Target, a transporter from Hyphomicrobiales: MSRYTVQITNGTTTDDEGTIGYDRPLRTFFLQAFPDPETDECALWLGAFLEEYPTLESIIEAARTQGYEVRGLTKEMMLAMLKEAGPPHPPSLGERLGIVR

Starting binder, an antibody Fv: VH: DVQLQESGPSLVKPSQTLSLTCSVTGDFDLVTGWSWIRKFPGNRLEYMGYVFLLGTTYYNPSLKSRISITRDTSKNQYYLDLNSVTTEDTATYYCANYFLEYWGQGTLVTVSA VL: DIVLTQSPATLSVTPGNSVSLSCRASQSVGSSLHWYQQKSHESPRLLIKYASNLASGIPSRFRGRGRGTRFRLSINSVETEDFGMYFCQQGYSTNWTFGGGTKLEIK

Predicted complex (target, then binder):
């Protein structure tokens, strides 16, 4: 699982310790920012579900729709995450049998 | 800070392809993508589409059969091609970053015989 | 497509007075509604991001509010450099759309 530090802004406040990466077991990009130190939850948390964000563009657009802009994402980071994402895994047995959605 | 400048012909004949270039200078921290927008006579703005750095595109469905947005990252240039133009494509064309916060100065393109 | 309806089409004001501009969306856009200013012979300038967040370098006399389908842009004590066109834009759907604009002119 790759993780890269990026800047996440909501237009007024920037989290310089935002995290973007690819989760291989879930086959999704993920994005986390604005942690609440009292609850250990993040105000922005995308990519918690199977195949939720299969492309880098889809998670960037989802963040923007929620009012968050991803900044500081370099070409090297993008290529590294795309290499980790690679060819899609075959569907699991549960997915082929319709038990897991 | 990022600066953008549109360039290309100011006059295009009907049925031809309109081709514009956006040249980008300055801070590259804004590398997610680049957009094209046009403003018609009468102050109507239309979002045309974008290209991400790695080549993925989105096109306004009203233009999808005619539009192509491409890039050359080695030159920091982004391109708009609009095929089969008519006089209804006369507009001022802008390039902007994906978040529409930095805009070029705009270039008026007139489509007439 | 999400249609954005701006009103009034034209707003005449004496400098020093305050104004409020309206943008209504045909369906909810959450807070993904942005405001732009365009003066004659200039490019659009981002004023307000995400309904209420002032863009960098924009004077504090500009304020945005709203959520869902109803949004307003307020200018407190209008200055002579504020005259021009004002557009709202939604970024919620994949097909981003602009409102038809409000012209702010000197009374």
């Amino acid at each position: 699982m790759s993780r890269y530090t990026v800047q996440i802004t909501n237009g007024t406040t920037t989290d310089d310790e935002g995290t973007i990466g690819y989760d291989r077991p879930l086959r999704t990009f993920f994005l986390q920012a604005f942690p609440d130190p009292e609850t250990d939850e993040c105000a922005l948390w995308l990519g918690a579900f199977l195949e939720e964000y299969p492309t880098l563009e889809s998670i960037i657009e989802a963040a923007r729709t929620q009012g968050y802009e991803v900044r500081g994402l370099t070409k090297e980071m993008m290529l590294a995450m795309l290499k980790e994402a690679g060819p899609p895994h075959p569907p699991s047995l549960g997915e082929r049998l319709g038990i897991v959605r | 800070d990022v600066q953008l400048q549109e360039s290309g012909p100011s006059l295009v004949k009907p049925s031809q392809t309109l081709s514009l270039t956006c040249s980008v200078t300055g801070d590259f921290d804004l590398v997610t993508g680049w957009s094209w927008i046009r403003k018609f006579p009468g102050n109507r703005l239309e979002y045309m589409g974008y290209v991400f750095l790695l080549g993925t595109t989105y096109y306004n469905p009203s233009l999808k059969s005619r539009i192509s947005i491409t890039r050359d990252t080695s030159k920091n240039q982004y391109y708009l091609d609009l095929n089969s133009v008519t006089t209804e494509d006369t507009a001022t064309y802008y390039c902007a970053n994906y978040f529409l916060e930095y805009w070029g100065q705009g270039t008026l393109v007139t489509v007439s015989a | 497509d999400i249609v954005l309806t701006q009103s009034p089409a034209t707003l005449s004001v004496t400098p020093g007075n305050s104004v409020s501009l309206s943008c209504r969306a045909s369906q909810s856009v959450g807070s993904s509604l942005h405001w732009y200013q365009q003066k004659s012979h200039e490019s659009p300038r981002l004023l307000i991001k995400y309904a209420s967040n002032l863009a960098s370098g924009i004077p504090s006399r500009f304020r945005g509010r709203g959520r869902g389908t109803r949004f307003r842009l307020s200018i407190n004590s209008v200055e002579t450099e504020d005259f021009g066109m004002y557009f709202c834009q939604q970024g919620y759907s994949t097909n981003w759309t602009f409102g038809g604009g409000t012209k702010l002119e000197i009374k």

The site was a patch of helix, strand and loop. In the starting model, the binder's heavy chain (HC) met E57, M78 and L82 with CDR-H2, and R64, E69 and R71 with CDR-H3. Its light chain (LC) reached E69 and the loop from N10 to T12. Below, binder residues carry HC or LC and are numbered sequentially along each chain; unmarked residues belong to the target.

All structures and outcomes came from computation, and none was measured. Each variant was made from, and compared with, the best design up to that point, called the parent.

## Variant 1

In terms of predicted binding, HC L54T/LC S32R was a step backward, and the variant had no reliable pose. HC L54, in CDR-H2, had packed against M78 and L82, while LC S32, in CDR-L1, had only grazed T65. Threonine offers less hydrophobic surface, and arginine may have brought unwelcome positive charge near R64. Either could have been responsible.

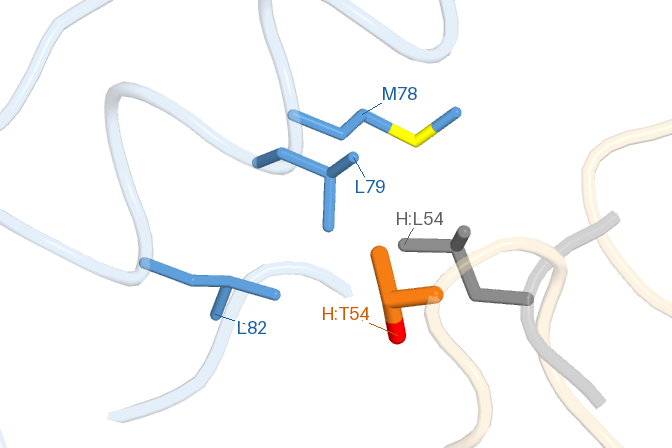
HC L54T beside M78, L79 and L82, with the old side chain gray, the new one orange and target residues blue. The close-ups each come from a single predicted structure, whose polar contacts are dashed; the text goes by what most predictions agree on, which may be fewer bonds.

## Variant 2

The predictions made HC F99Y a winner, and it became the parent. The CDR-H3 phenylalanine had packed against R64, E69 and R71. Tyrosine kept these contacts and added a hydrogen bond to the backbone of V70. The likely explanation is that the ring still fitted among the long charged side chains, while its new hydroxyl reached a polar partner on the strand.

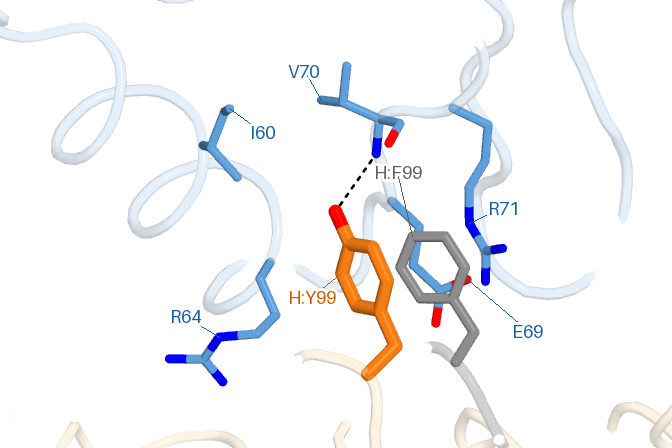
HC F99Y with I60, R64, E69, V70 and R71.

## Variant 3

HC L53I/LC T94G was predicted to be neutral for binding, so the parent stayed. In CDR-H2, the isoleucine kept the leucine's contact with M78 but lost the one with K75. LC position 94, in CDR-L3, only brushed E61 before and after. Keeping a hydrophobic group against M78 was apparently enough.

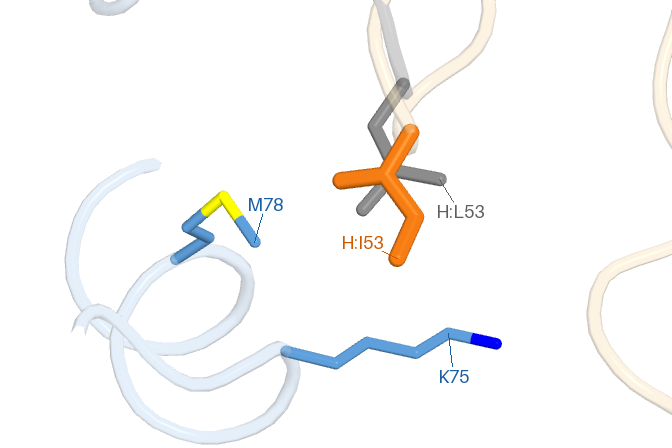
HC L53I next to K75 and M78.

## Variant 4

LC S32N/Y50N was neither a gain nor a loss in modelled binding, and was not kept. LC Y50, in CDR-L2, had packed against G67 and E69 and hydrogen-bonded to E69. Its replacement bonded to the G67 backbone instead. LC N32 bonded to the T65 backbone, where serine had made little contact, and HC T32 came to rest on I60. The new contacts may have offset the loss of the ring.

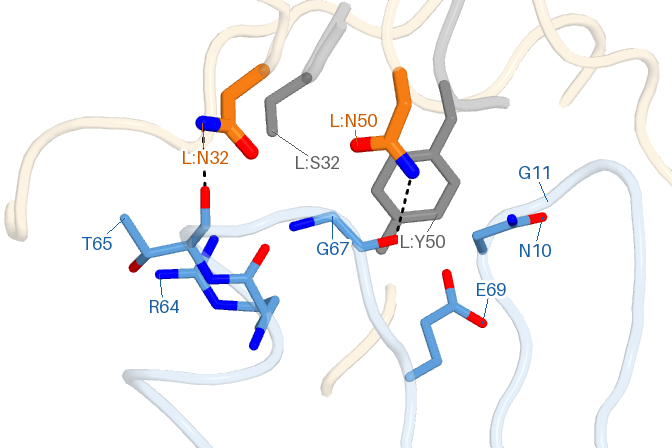
LC Y50N and LC S32N with N10, G11, R64, T65, G67 and E69.

## Variant 5

HC L54D/LC N53S came out a loser for predicted binding, and the binder adopted a different pose. HC L54 had packed against L82, whereas the aspartate lay against L79 and formed a salt bridge with K83. In CDR-L2, LC N53 had touched G11, but the serine found no steady partner. The salt bridge evidently did not make up for what was lost. As in variant 1, a polar residue at HC 54 accompanied a setback, though neither variant tested it alone.

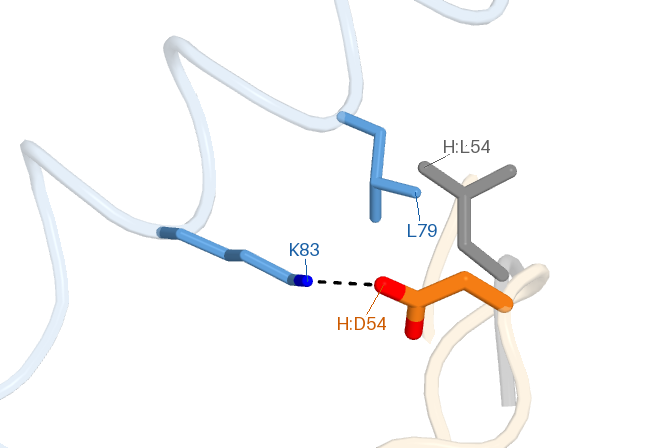
HC L54D near L79 and K83, with the old binder laid onto the new pose.

## Variant 6

Applied to this binder, HC Y99L/LC N53D was predicted to be highly detrimental, leaving no dependable pose. Leucine has neither the flat ring that had lain against R64, E69 and R71 nor the hydroxyl to reach V70. The aspartate, meanwhile, put a charge where LC N53 had touched G11. Losing the tyrosine was the more plausible cause, but the two changes were not separated.

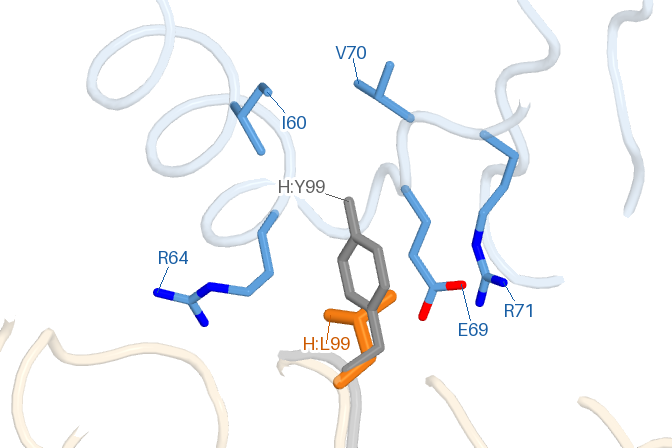
HC Y99L with I60, R64, E69, V70 and R71, the variant laid onto the parent's pose.

## Variant 7

In terms of expected binding, LC Y50R was a large step backward, and the complex could not be modelled with confidence. The tyrosine had packed against G67 and E69 and hydrogen-bonded to E69. Arginine might seem a natural partner for that glutamate, but LC K49 already paired with it, and R64 was nearby. Because asparagine had been tolerated in variant 4, the added charge or length was a likelier problem than the missing ring.

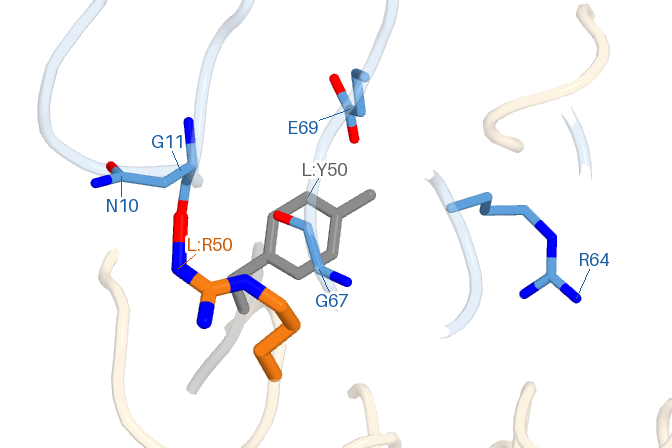
LC Y50R among N10, G11, R64, G67 and E69.

## Variant 8

By prediction, HC T32S/F52A was a heavy loser, with no trustworthy pose. HC F52, in CDR-H2, had covered E57 and I60, while HC T32, in CDR-H1, had lightly touched I60 and L73. Both changes removed nonpolar bulk near I60 and probably left a gap there. The phenylalanine was the larger loss of surface, although its share of the effect was unknown.

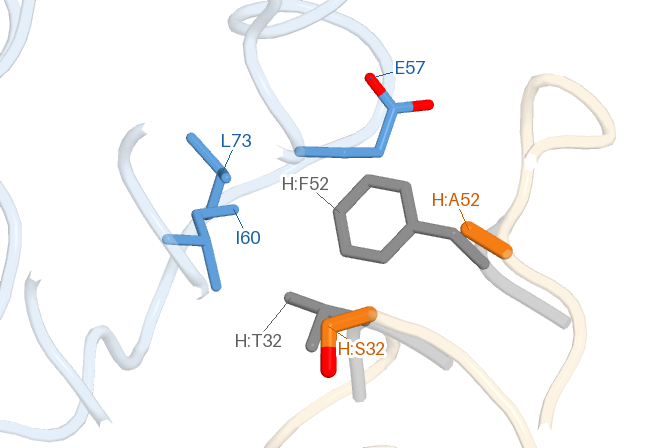
HC F52A and HC T32S with E57, I60 and L73, the variant laid onto the parent's pose.

## Variant 9

HC L30T/E101D was predicted to benefit binding, and both changes were carried forward. In CDR-H3, HC E101 had formed a salt bridge with R71 but also sat close to the like charge of E69. The shorter aspartate kept the bridge without that close approach, which may have relieved repulsion. In CDR-H1, position 30 traded light contact with R71 and G72 for light contact with L73 and T74, and HC T32 settled against I60. The gain belonged to the pair.

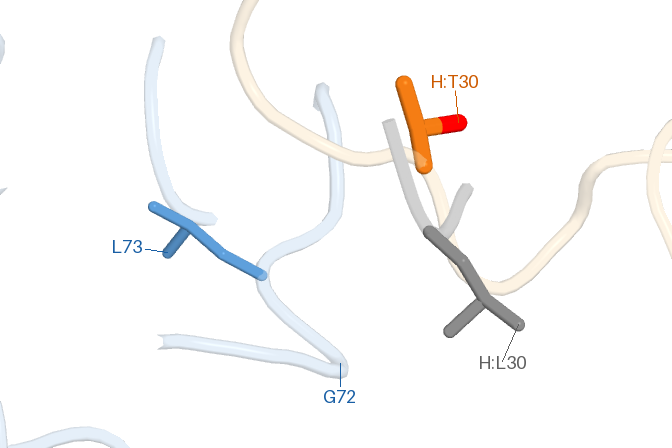
HC L30T beside G72 and L73.

## Variant 10

For computed binding, HC Y99D was a major step backward, and no convincing pose emerged. An aspartate between R64 and R71 might look attractive, but it was also close to E69 and too short to reproduce the tyrosine's packing or its bond to V70. This single change suggested that the position needed a large, flat side chain more than a complementary charge.

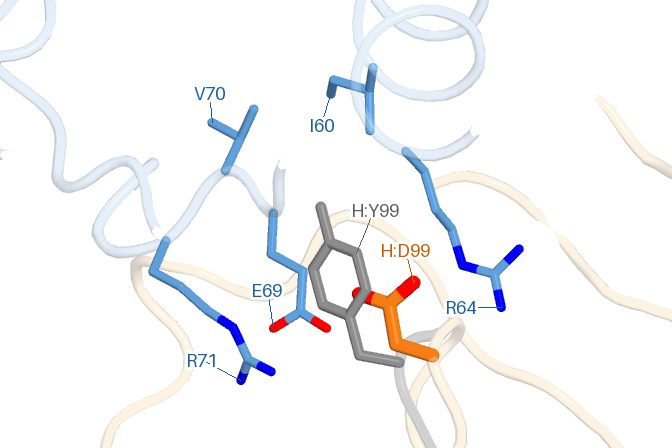
HC Y99D with I60, R64, E69, V70 and R71, the variant laid onto the parent's pose.

## Variant 11

The models made HC F28D/Y99N a loser by a wide margin, again without a reliable pose. Asparagine can form hydrogen bonds, but it lacks the reach and ring face that HC Y99 had presented to R64, E69, V70 and R71. HC F28, in CDR-H1, had no steady target contact, so any effect of replacing it may have come through the shape of the loop.

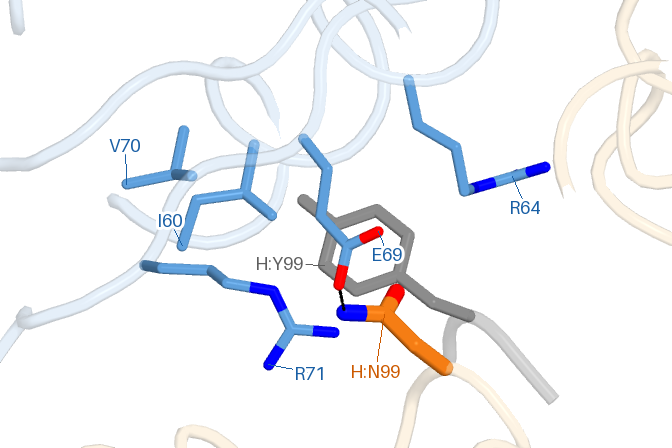
HC Y99N with I60, R64, E69, V70 and R71.

## Variant 12

HC T32V/LC W96L was expected to be beneficial for binding, and it became the parent. Valine is about the size of threonine but has a methyl in place of the hydroxyl. It extended the packing from I60 alone to I60, L73 and M78, as would suit a hydrophobic patch. In CDR-L3, the leucine only grazed R64, against which the tryptophan had packed. HC Y98 also gained contact with I60 and a hydrogen bond to E61, and LC Y50 reached G11. The smaller leucine may have made room for this adjustment, so neither change could take sole credit.

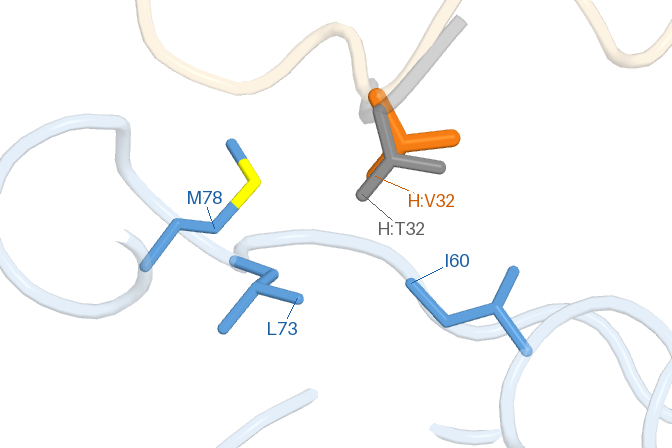
HC T32V against I60, L73 and M78.

## Variant 13

In terms of predicted binding, LC G91S/Y92A was an improvement, and it was retained. The backbone of LC G91 had hydrogen-bonded to R64, but the serine only brushed R64 and T65. LC position 92 made little contact with T65 in either form. LC S93 also lost its backbone bond to R64, while the backbone of HC Y98 gained one and LC L96 packed against that arginine. R64 thus changed partners, though the contacts did not clearly explain why this was better.

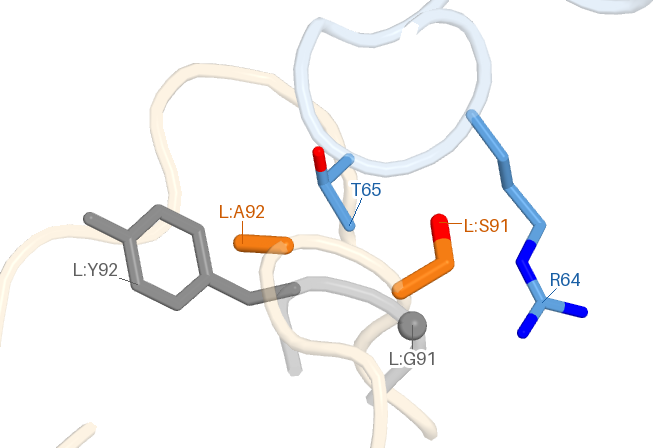
LC G91S and LC Y92A near R64 and T65.

## Variant 14

LC S32L was judged neutral for modelled binding and was set aside. The serine had scarcely reached G67, whereas leucine packed against T65 and G67. Elsewhere, HC L54 lost contact with L56, and LC N53 with T12. The gain at one spot may have been cancelled by these losses.

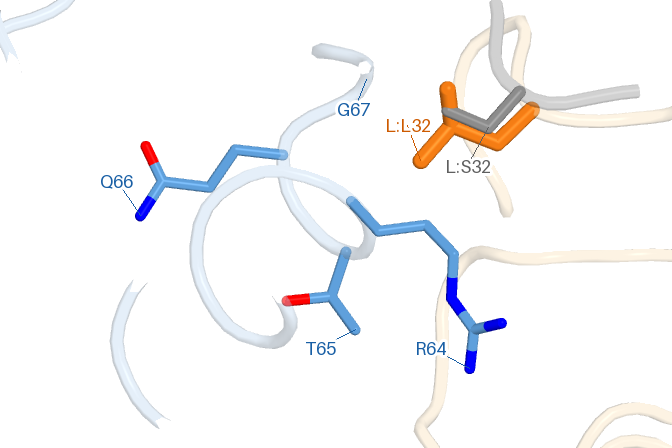
LC S32L with R64, T65, Q66 and G67.

## Variant 15

HC V32L/Y99H was predicted to be detrimental to binding, and the parent was kept. Histidine preserved the packing against E69 and R71 and the bond to the V70 backbone, but its smaller ring lost R64. Leucine held L73 but lost the valine's contact with I60, and HC L54 came away from L56 and E57. The losses at both changed positions could have contributed.

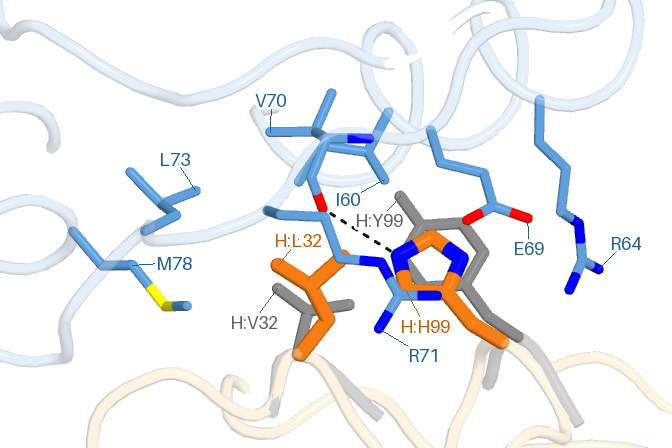
HC Y99H and HC V32L with I60, R64, E69, V70, R71, L73 and M78.

## Variant 16

In terms of computed binding, HC V32L/Y98W was a step backward, and it was not adopted. In CDR-H3, tryptophan kept the packing against I60 and R64 and the backbone bond to R64, but lost the tyrosine's side-chain hydrogen bonds to E61 and R64. HC L32 again missed I60. Around E57, HC Y50 gained contacts while HC L54 and HC T56 lost some; HC F52 reached L56, and LC Y50 left N10. Since HC V32L appeared in this setback and the previous one, the cost of the tryptophan itself remained uncertain.

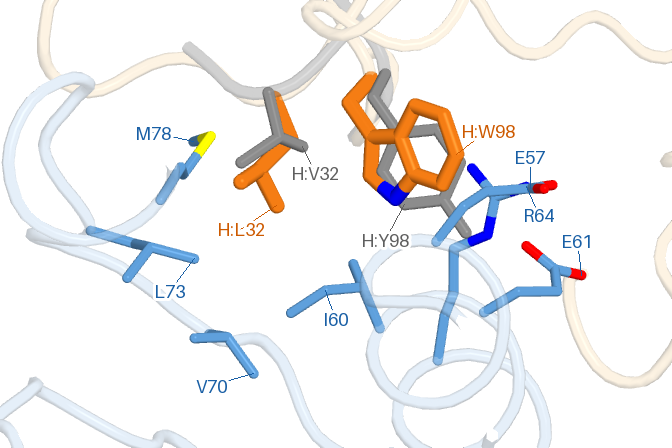
HC Y98W and HC V32L with E57, I60, E61, R64, V70, L73 and M78.

## The resulting design

The best design was variant 13: VH: DVQLQESGPSLVKPSQTLSLTCSVTGDFDTVVGWSWIRKFPGNRLEYMGYVFLLGTTYYNPSLKSRISITRDTSKNQYYLDLNSVTTEDTATYYCANYYLDYWGQGTLVTVSA VL: DIVLTQSPATLSVTPGNSVSLSCRASQSVGSSLHWYQQKSHESPRLLIKYASNLASGIPSRFRGRGRGTRFRLSINSVETEDFGMYFCQQSASTNLTFGGGTKLEIK

It carried HC L30T/T32V/F99Y/E101D and LC G91S/Y92A/W96L. Its interface was modelled with confidence, and its predicted binding was far better than that of the starting binder.

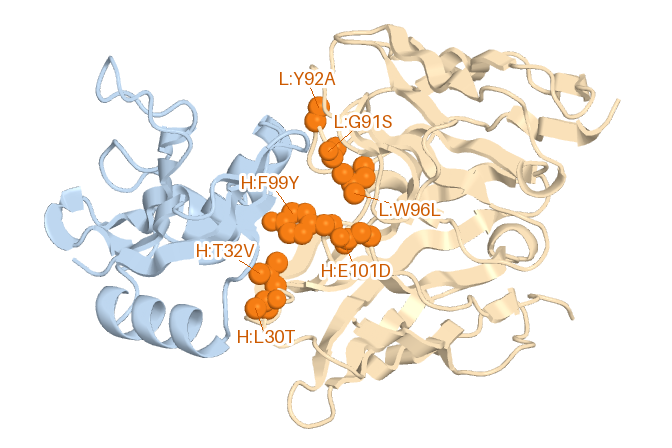
The final complex, with the target pale blue, the binder pale orange and side chains that differ from the start as orange spheres.

## What the target asks of a binder

The predictions favored an aromatic ring at HC 99 against R64, E69 and R71, ideally tyrosine, which also bonded to the V70 backbone. Beside it, HC Y98 covered I60 and hydrogen-bonded to E61 and R64. The hydrophobic surface of L56, I60, L73, M78 and L82 was best served by valine at HC 32, phenylalanine at HC 52 and aliphatic residues at HC 53 and 54, although this evidence came from paired changes. Around these, HC D101 paired with R71, LC K49 and LC Y50 held E69, and HC T56 bonded to E57.

The predictions argued most directly against aspartate at HC 99 and arginine at LC 50, where an opposite charge nearby was not enough to justify adding one. Less directly, they disfavored other non-aromatic residues or histidine at HC 99, polar residues at HC 54, alanine at HC 52, leucine at HC 32 and tryptophan at HC 98.